Redesigning a Minibinder Against a Bacteroidota Response Regulator

The target was a response regulator from Bacteroidota, possibly a single domain of that protein.

Target sequence: MMELRSRKILVVDDEPDIVEILTYNLEKENFTVFKAYSGEECITSAIDNNPDMIILDIRMPGMTGIEACRTLRLNKTFENTPILFLTADSDEYTTMNAFDAGGSHFITKPIKPSILVSIIKELTKKEIG

Starting binder sequence: MSEELKQHIIKVSEFQRKVMKKIRKAKKKYGPNSPKVKRLIKKFKIANKMVQEALKVLEKLLENPTPEAIKEMKKLLKAQKKKLKKLQQ

All structures and outcomes described here came from computation, and none was measured.

The first candidate carried N48->Y, L55->Q and L62->M on the binder's second helix. Its complex with the target was predicted to be tighter than the starting one. N48 had only grazed target T95, whereas tyrosine lay against D91, E92 and T95 and hydrogen-bonded to target S90. Q55 exchanged a nonpolar contact with target I107 for a hydrogen bond to the T108 backbone, and M62 kept target I115 while reaching S118. Any of these could have helped, and all were carried forward as the running best.

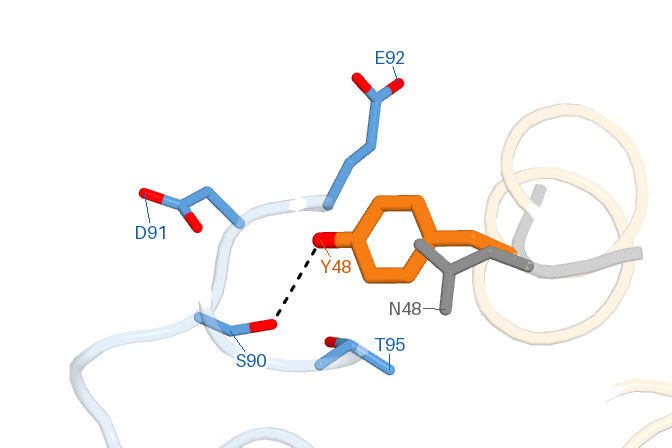
N48->Y beside target S90, D91, E92 and T95, with the old side chain in gray, the new one in orange and target residues in blue. Throughout, dashed lines are the polar contacts of just the one model drawn; the text counts only contacts that most of the models share.

The binder with R24->K and F44->V was expected to bind far less avidly than the running best. F44 had covered target T95, M96 and F99, but the short valine hardly reached even M96. On the first helix, K24 lost arginine's salt bridge to target D100. Uncovering the largely hydrophobic patch was a likely cost, although the mutations were not tested separately.

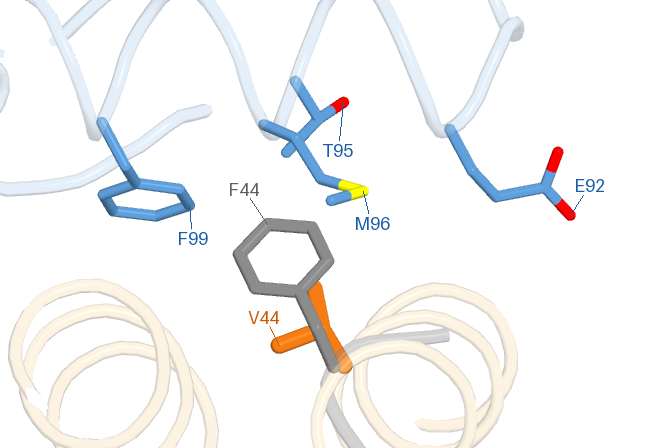
F44->V with target E92, T95, M96 and F99.

As I read the prediction, I10->V, R17->Y and E63->A together were a large loss for binding. V10 still met target E122, L123 and K126, though with a smaller side chain. Y17 stayed against target F99 and added G103, while A63 gave up the salt bridge to target K112. Binder Y48 also lost its bond to S90, so the damage may have been spread across the interface.

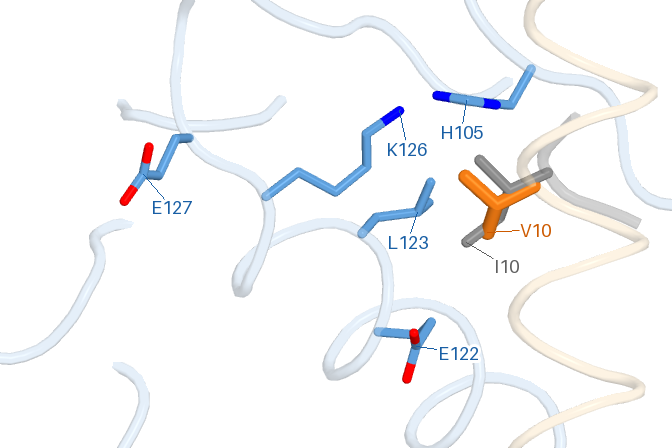
I10->V with target H105, E122, L123, K126 and E127.

The complex with the S13->Q, F44->M variant was modelled as tighter than the running best. Serine had hydrogen-bonded to target H105 and the S104 backbone. The longer glutamine kept the H105 bond, bonded to the F106 backbone instead, and lay against F99 and F106. M44 retained only target M96, which suggested, without proving, that the gain came from Q13 fitting the target's strand. Both mutations were kept.

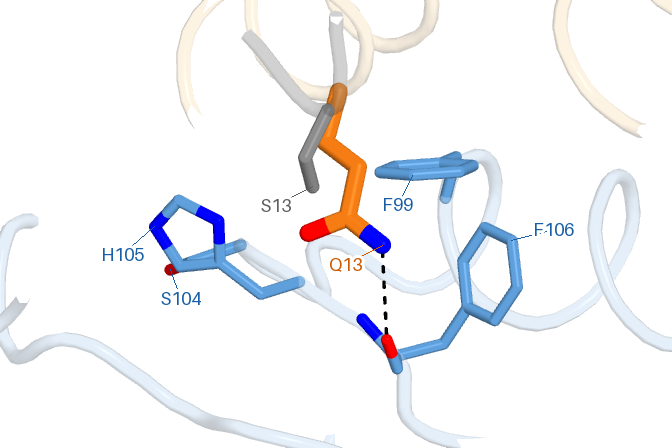
S13->Q with target F99, S104, H105 and F106.

The candidate with I10->Y and L58->A was predicted to bind much less avidly than the running best. The bulky Y10 left target E122 for H105 while remaining near L123 and K126. A58 lost leucine's contact with target I119, as did binder K6. Both mutations plausibly spoiled the fit against this target helix, one by adding bulk and the other by removing it.

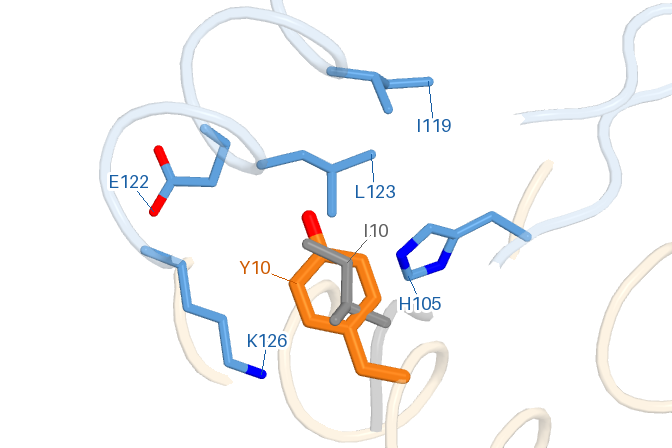
I10->Y with target H105, I119, E122, L123 and K126.

To my eye, the computed effect of M44->Y with M62->Q was a loss for binding. Y44 looked well connected, touching target T95, M96 and F99 and hydrogen-bonding to T95 and the M96 backbone. Q62 kept target I115 but lost S118. Burying a polar group costs it its bonds to water, which may explain why the new hydrogen bonds brought no net benefit.

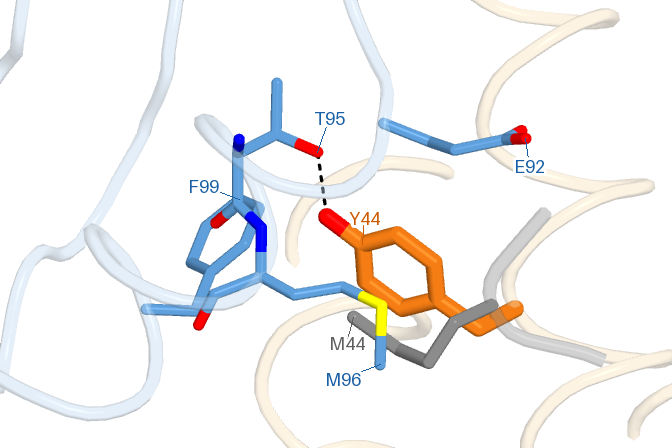
M44->Y with target E92, T95, M96 and F99.

The complex with the I41->L, K45->T, Q55->M variant was predicted to be far weaker than the running best. L41 extended from target M96 to F99 and D100, and T45 remained beside E92. M55 traded the hydrogen bond to the target's T108 backbone for nonpolar contacts with I107, I111 and I119. The whole binder shifted, and its K6 and Q7 no longer rested against target E122. The added hydrophobic contact apparently did not make up for the displaced pose.

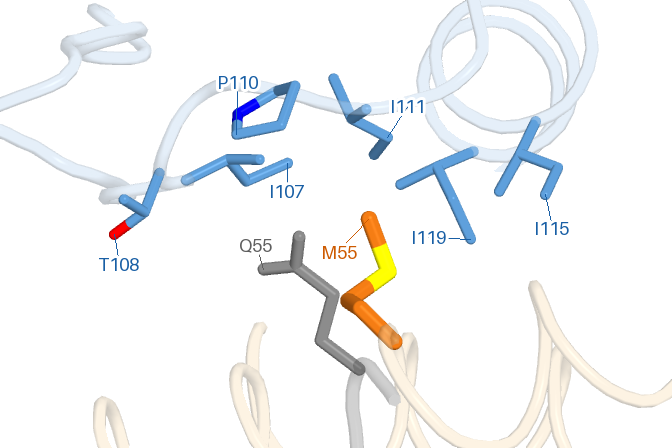
Q55->M with target I107, T108, P110, I111, I115 and I119.

The binder with M20->L, Y48->E and L58->I was expected to bind far less avidly than the running best. It could not be placed reliably on the target, so its new contacts were unknown. M20 had covered target M96, F99 and D100, and L58 had met I119. Replacing the Y48 ring with a negative charge near target D91 and E92 could have been repulsive, but that remained an inference.

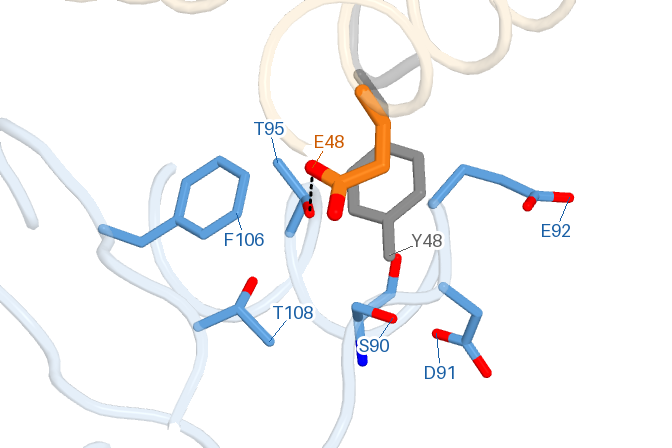
Y48->E with target S90, D91, E92, T95, F106 and T108.

The way I see the model, Q7->M, R17->Y and M44->Y amounted to a large loss for binding. M7 stayed against target E122 but could not form glutamine's hydrogen bond. Y17 kept target F99 and exchanged S104 for G102, while Y44 again bonded to T95 and the M96 backbone. Each tyrosine had now appeared in two poorer candidates, which cast suspicion on both without isolating either.

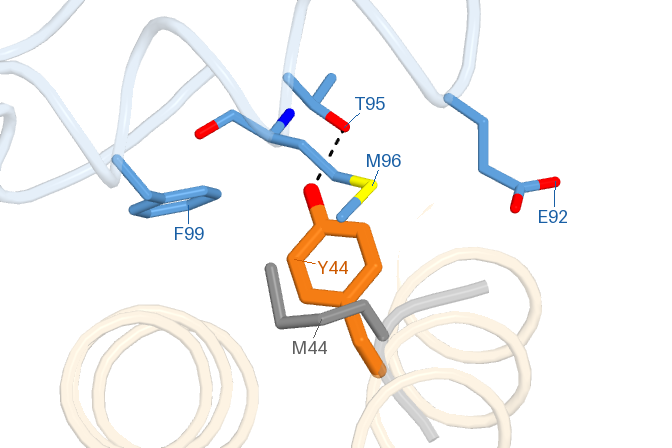
M44->Y with target E92, T95, M96 and F99.

The complex with the Q16->R, Q52->R, E59->Y variant was computed to be less tight than the running best. R16 kept target F99 and added a hydrogen bond to T95, and R52 bonded to target S90 in place of T108. Y59 kept target I115 and reached I111 and the T108 backbone, to which binder Q55 lost its own bond. The new contacts seemed partly to replace old ones, but did not clearly explain the decline.

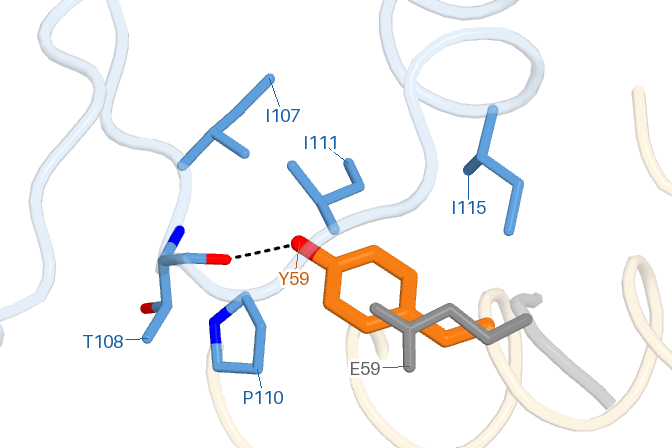
E59->Y with target I107, T108, P110, I111 and I115.

The candidate with Q13->M, Y48->K and A54->D was predicted to bind much less avidly than the running best. M13 lost the bond to the target's F106 backbone and lay among H105, I107, I119 and L123 as the pose shifted. K48 kept only target T95, abandoning S90, D91 and E92, and position 54 made no lasting contact before or after. Even a positive charge beside this acidic stretch appeared a poor substitute for the ring, though the other mutations clouded the comparison.

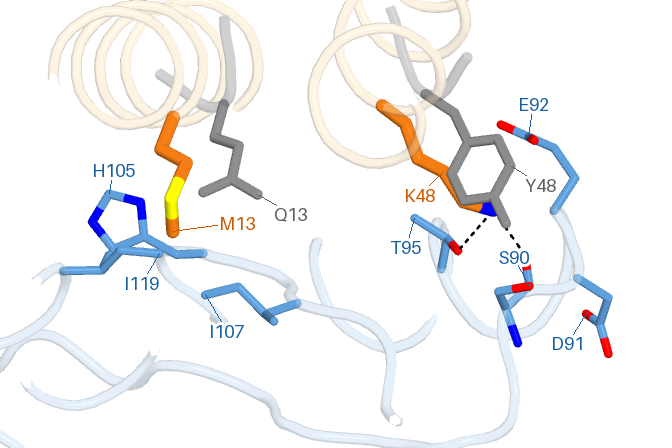
Y48->K and Q13->M with target S90, D91, E92, T95, H105, I107 and I119.

In my reading, Q16->M with Q52->V was a predicted gain for binding. M16 kept target F99 and added F106, while V52 gave up a hydrogen bond to target T108 and met F106 from the other helix. Binder Q55 gained a bond to T108, and M44 reached F99. Enclosing the exposed F106 ring with nonpolar side chains probably accounted for the improvement, and the pair joined the running best.

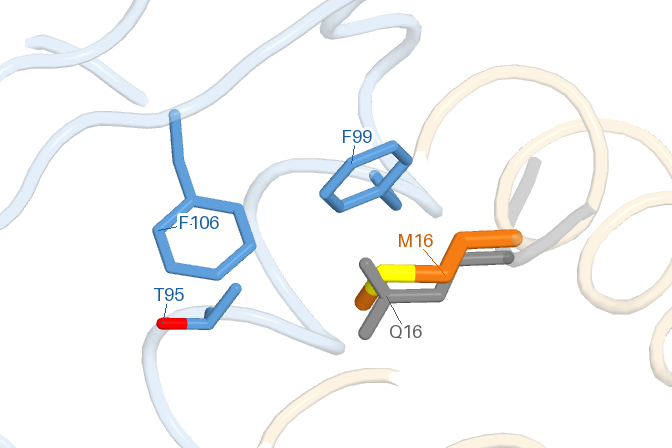
Q16->M with target T95, F99 and F106.

The complex with the Q7->Y, M44->F variant was modelled as about as tight as the running best. Y7 lost the hydrogen bond to target E122 and only brushed it, while F44 covered target M96 and F99 just as methionine had. Either both mutations mattered little or their effects cancelled, and neither was retained.

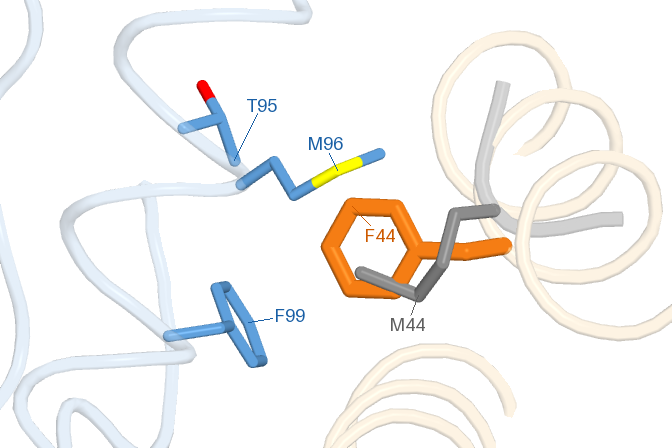
M44->F with target T95, M96 and F99.

The binder with K6->Q and Y48->F was expected to bind less avidly than the running best. Q6 stayed near target I119 and E122 but lost the hydrogen bond to S118, along with a positive charge beside the acidic E122. F48 touched the target from D89 to E92, as well as T95 and F106, but lacked the hydroxyl that had bonded to the S90 backbone. Either polar loss could have been responsible.

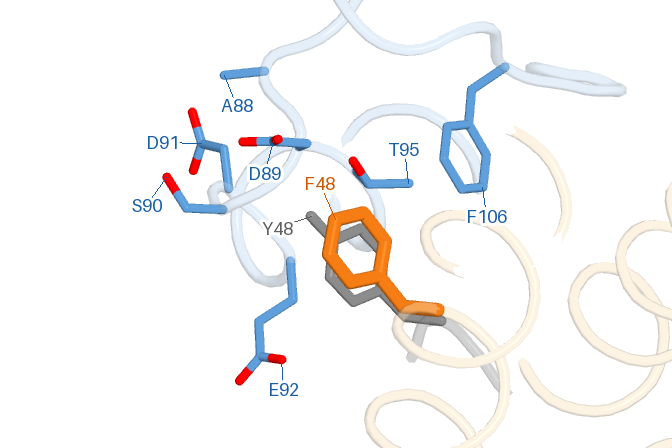
Y48->F with target A88, D89, S90, D91, E92, T95 and F106.

The way I see it, E14->Q, M44->F and E59->K made a computed gain for binding. Q14 exchanged a salt bridge with target K126 for a hydrogen bond to E127, removing a negative charge near that glutamate. F44 again covered target M96 and F99. E59 had merely rested on target I115, whereas K59 lay along I111 and hydrogen-bonded to T108 and the backbones of T108 and P110. Backbone carbonyls suit a lysine amino group, so this was a plausible source of the gain. All three mutations were carried forward.

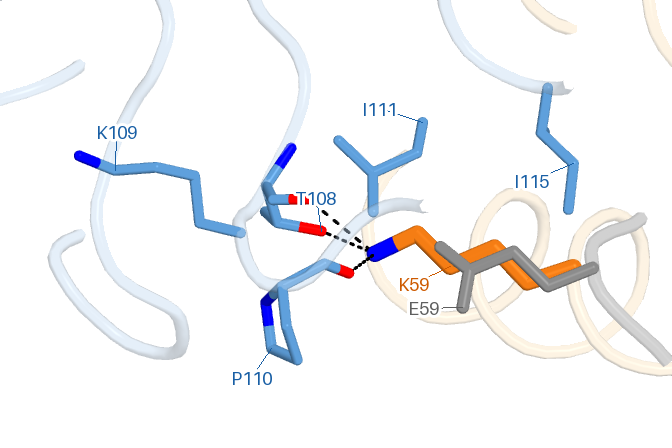
E59->K with target T108, K109, P110, I111 and I115.

The complex with the Q7->V, R24->K variant was predicted to be about as tight as the running best, which stayed unchanged. V7 touched target E122 without a hydrogen bond, and K24 kept a bond to the target's D100 backbone but lost the salt bridge. Both lost interactions seemed dispensable here, which pointed to F44->V as the likelier cause of the earlier large loss with R24->K.

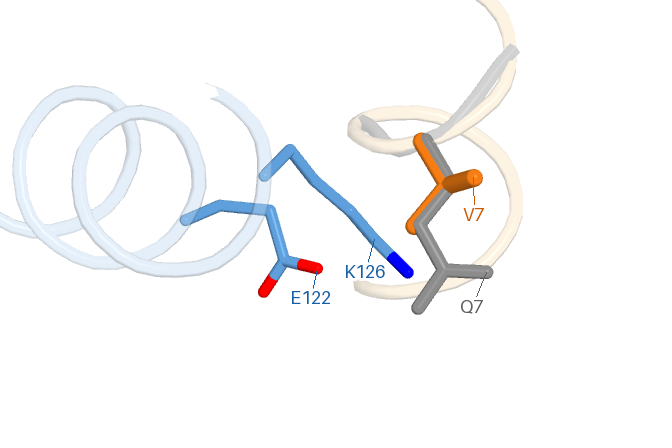
Q7->V with target E122 and K126.

The candidate with M16->H and K59->P was modelled as binding far less avidly than the running best. H16 kept target F99 but lost F106. P59 touched only target I115, forfeiting the lysine's bonds to T108 and P110, and proline may also have strained the binder's helix. These mutations removed contacts gained in the two preceding improvements, consistent with the value of at least one of them.

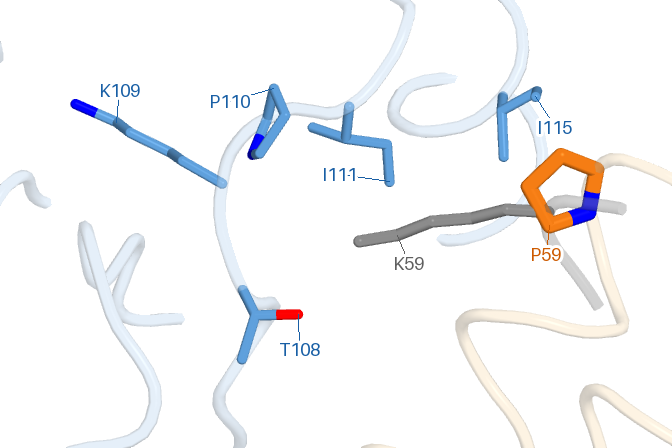
K59->P with target T108, K109, P110, I111 and I115.

As I read it, the prediction made R17->Q, K45->R and E63->D a non-event for binding, and they were not kept. Q17 preserved contact with target F99 and the bond to the S104 backbone, but lost the H105 bond and the E127 salt bridge. R45 maintained the salt bridge to target E92 while losing M96, and D63 formed one with K112 while losing I115. These positions seemed to tolerate related polar side chains.

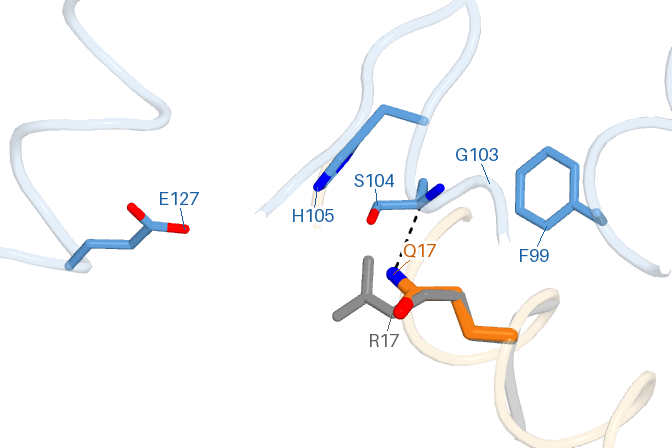
R17->Q with target F99, G103, S104, H105 and E127.

The complex with the E3->R, Y48->F, K56->D variant was computed to be about as tight as the running best, so it too was set aside. R3 formed a salt bridge with target E122, which glutamate had scarcely approached, while D56 lost lysine's salt bridge to target D89. F48 gave up a bond to the D91 backbone but kept target E92, T95 and F106. The ring thus appeared more important than its hydroxyl, and K6->Q became the stronger suspect in the earlier Y48->F candidate, although R3 could have masked a cost here.

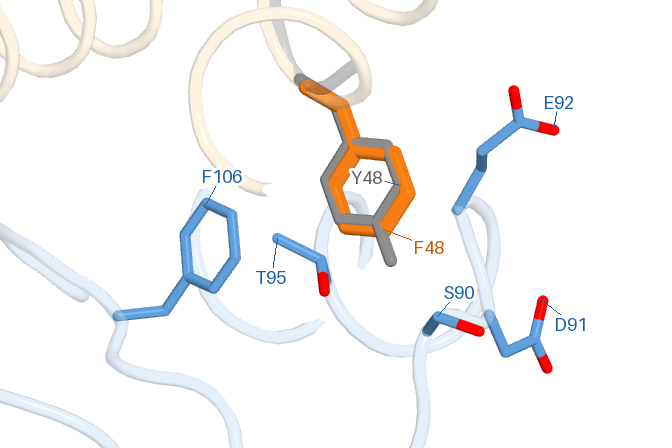
Y48->F with target S90, D91, E92, T95 and F106.

The best design overall was the candidate that introduced E14->Q, M44->F and E59->K. It differed from the start by S13->Q, E14->Q, Q16->M, N48->Y, Q52->V, L55->Q, E59->K and L62->M, with position 44 back at phenylalanine. Its modelled interface was confident, and it was predicted to bind far better than the starting binder.

Final binder sequence: MSEELKQHIIKVQQFMRKVMKKIRKAKKKYGPNSPKVKRLIKKFKIAYKMVVEAQKVLKKLMENPTPEAIKEMKKLLKAQKKKLKKLQQ

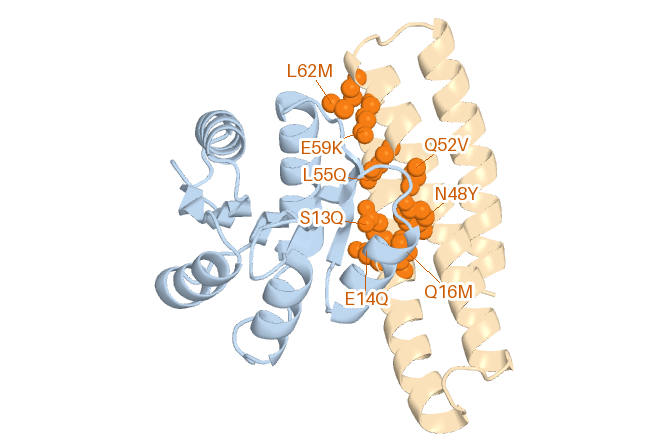
The whole final complex, with the target in pale blue, the binder in pale orange and side chains that differ from the start as orange spheres.

The predictions favored nonpolar cover over target M96, F99 and F106, supplied by binder M16, M20, I41, V51, V52 and phenylalanine or methionine at 44, with an aromatic ring at 48 against target E92, T95 and F106. They favored glutamines at 13 and 55 and lysine at 59 to hydrogen-bond along the target backbone from F106 to P110. Against target I115, I119 and L123, they favored M62, L58 and I10 respectively, with K6 near target S118 and E122 and a neutral Q14 beside E127. Binder positions 7, 24, 45 and 63 tolerated some substitution.

Since the mutations always came in groups, the warnings were also inferences. The predictions disfavored candidates that resized binder I10, replaced L58, or put valine or tyrosine at 44, tyrosine at 17, a charge at 48 or proline at 59. They also disfavored those that swapped the glutamine at 13 or 55 for methionine, where added hydrophobic contact came with lost backbone bonds and a shifted pose.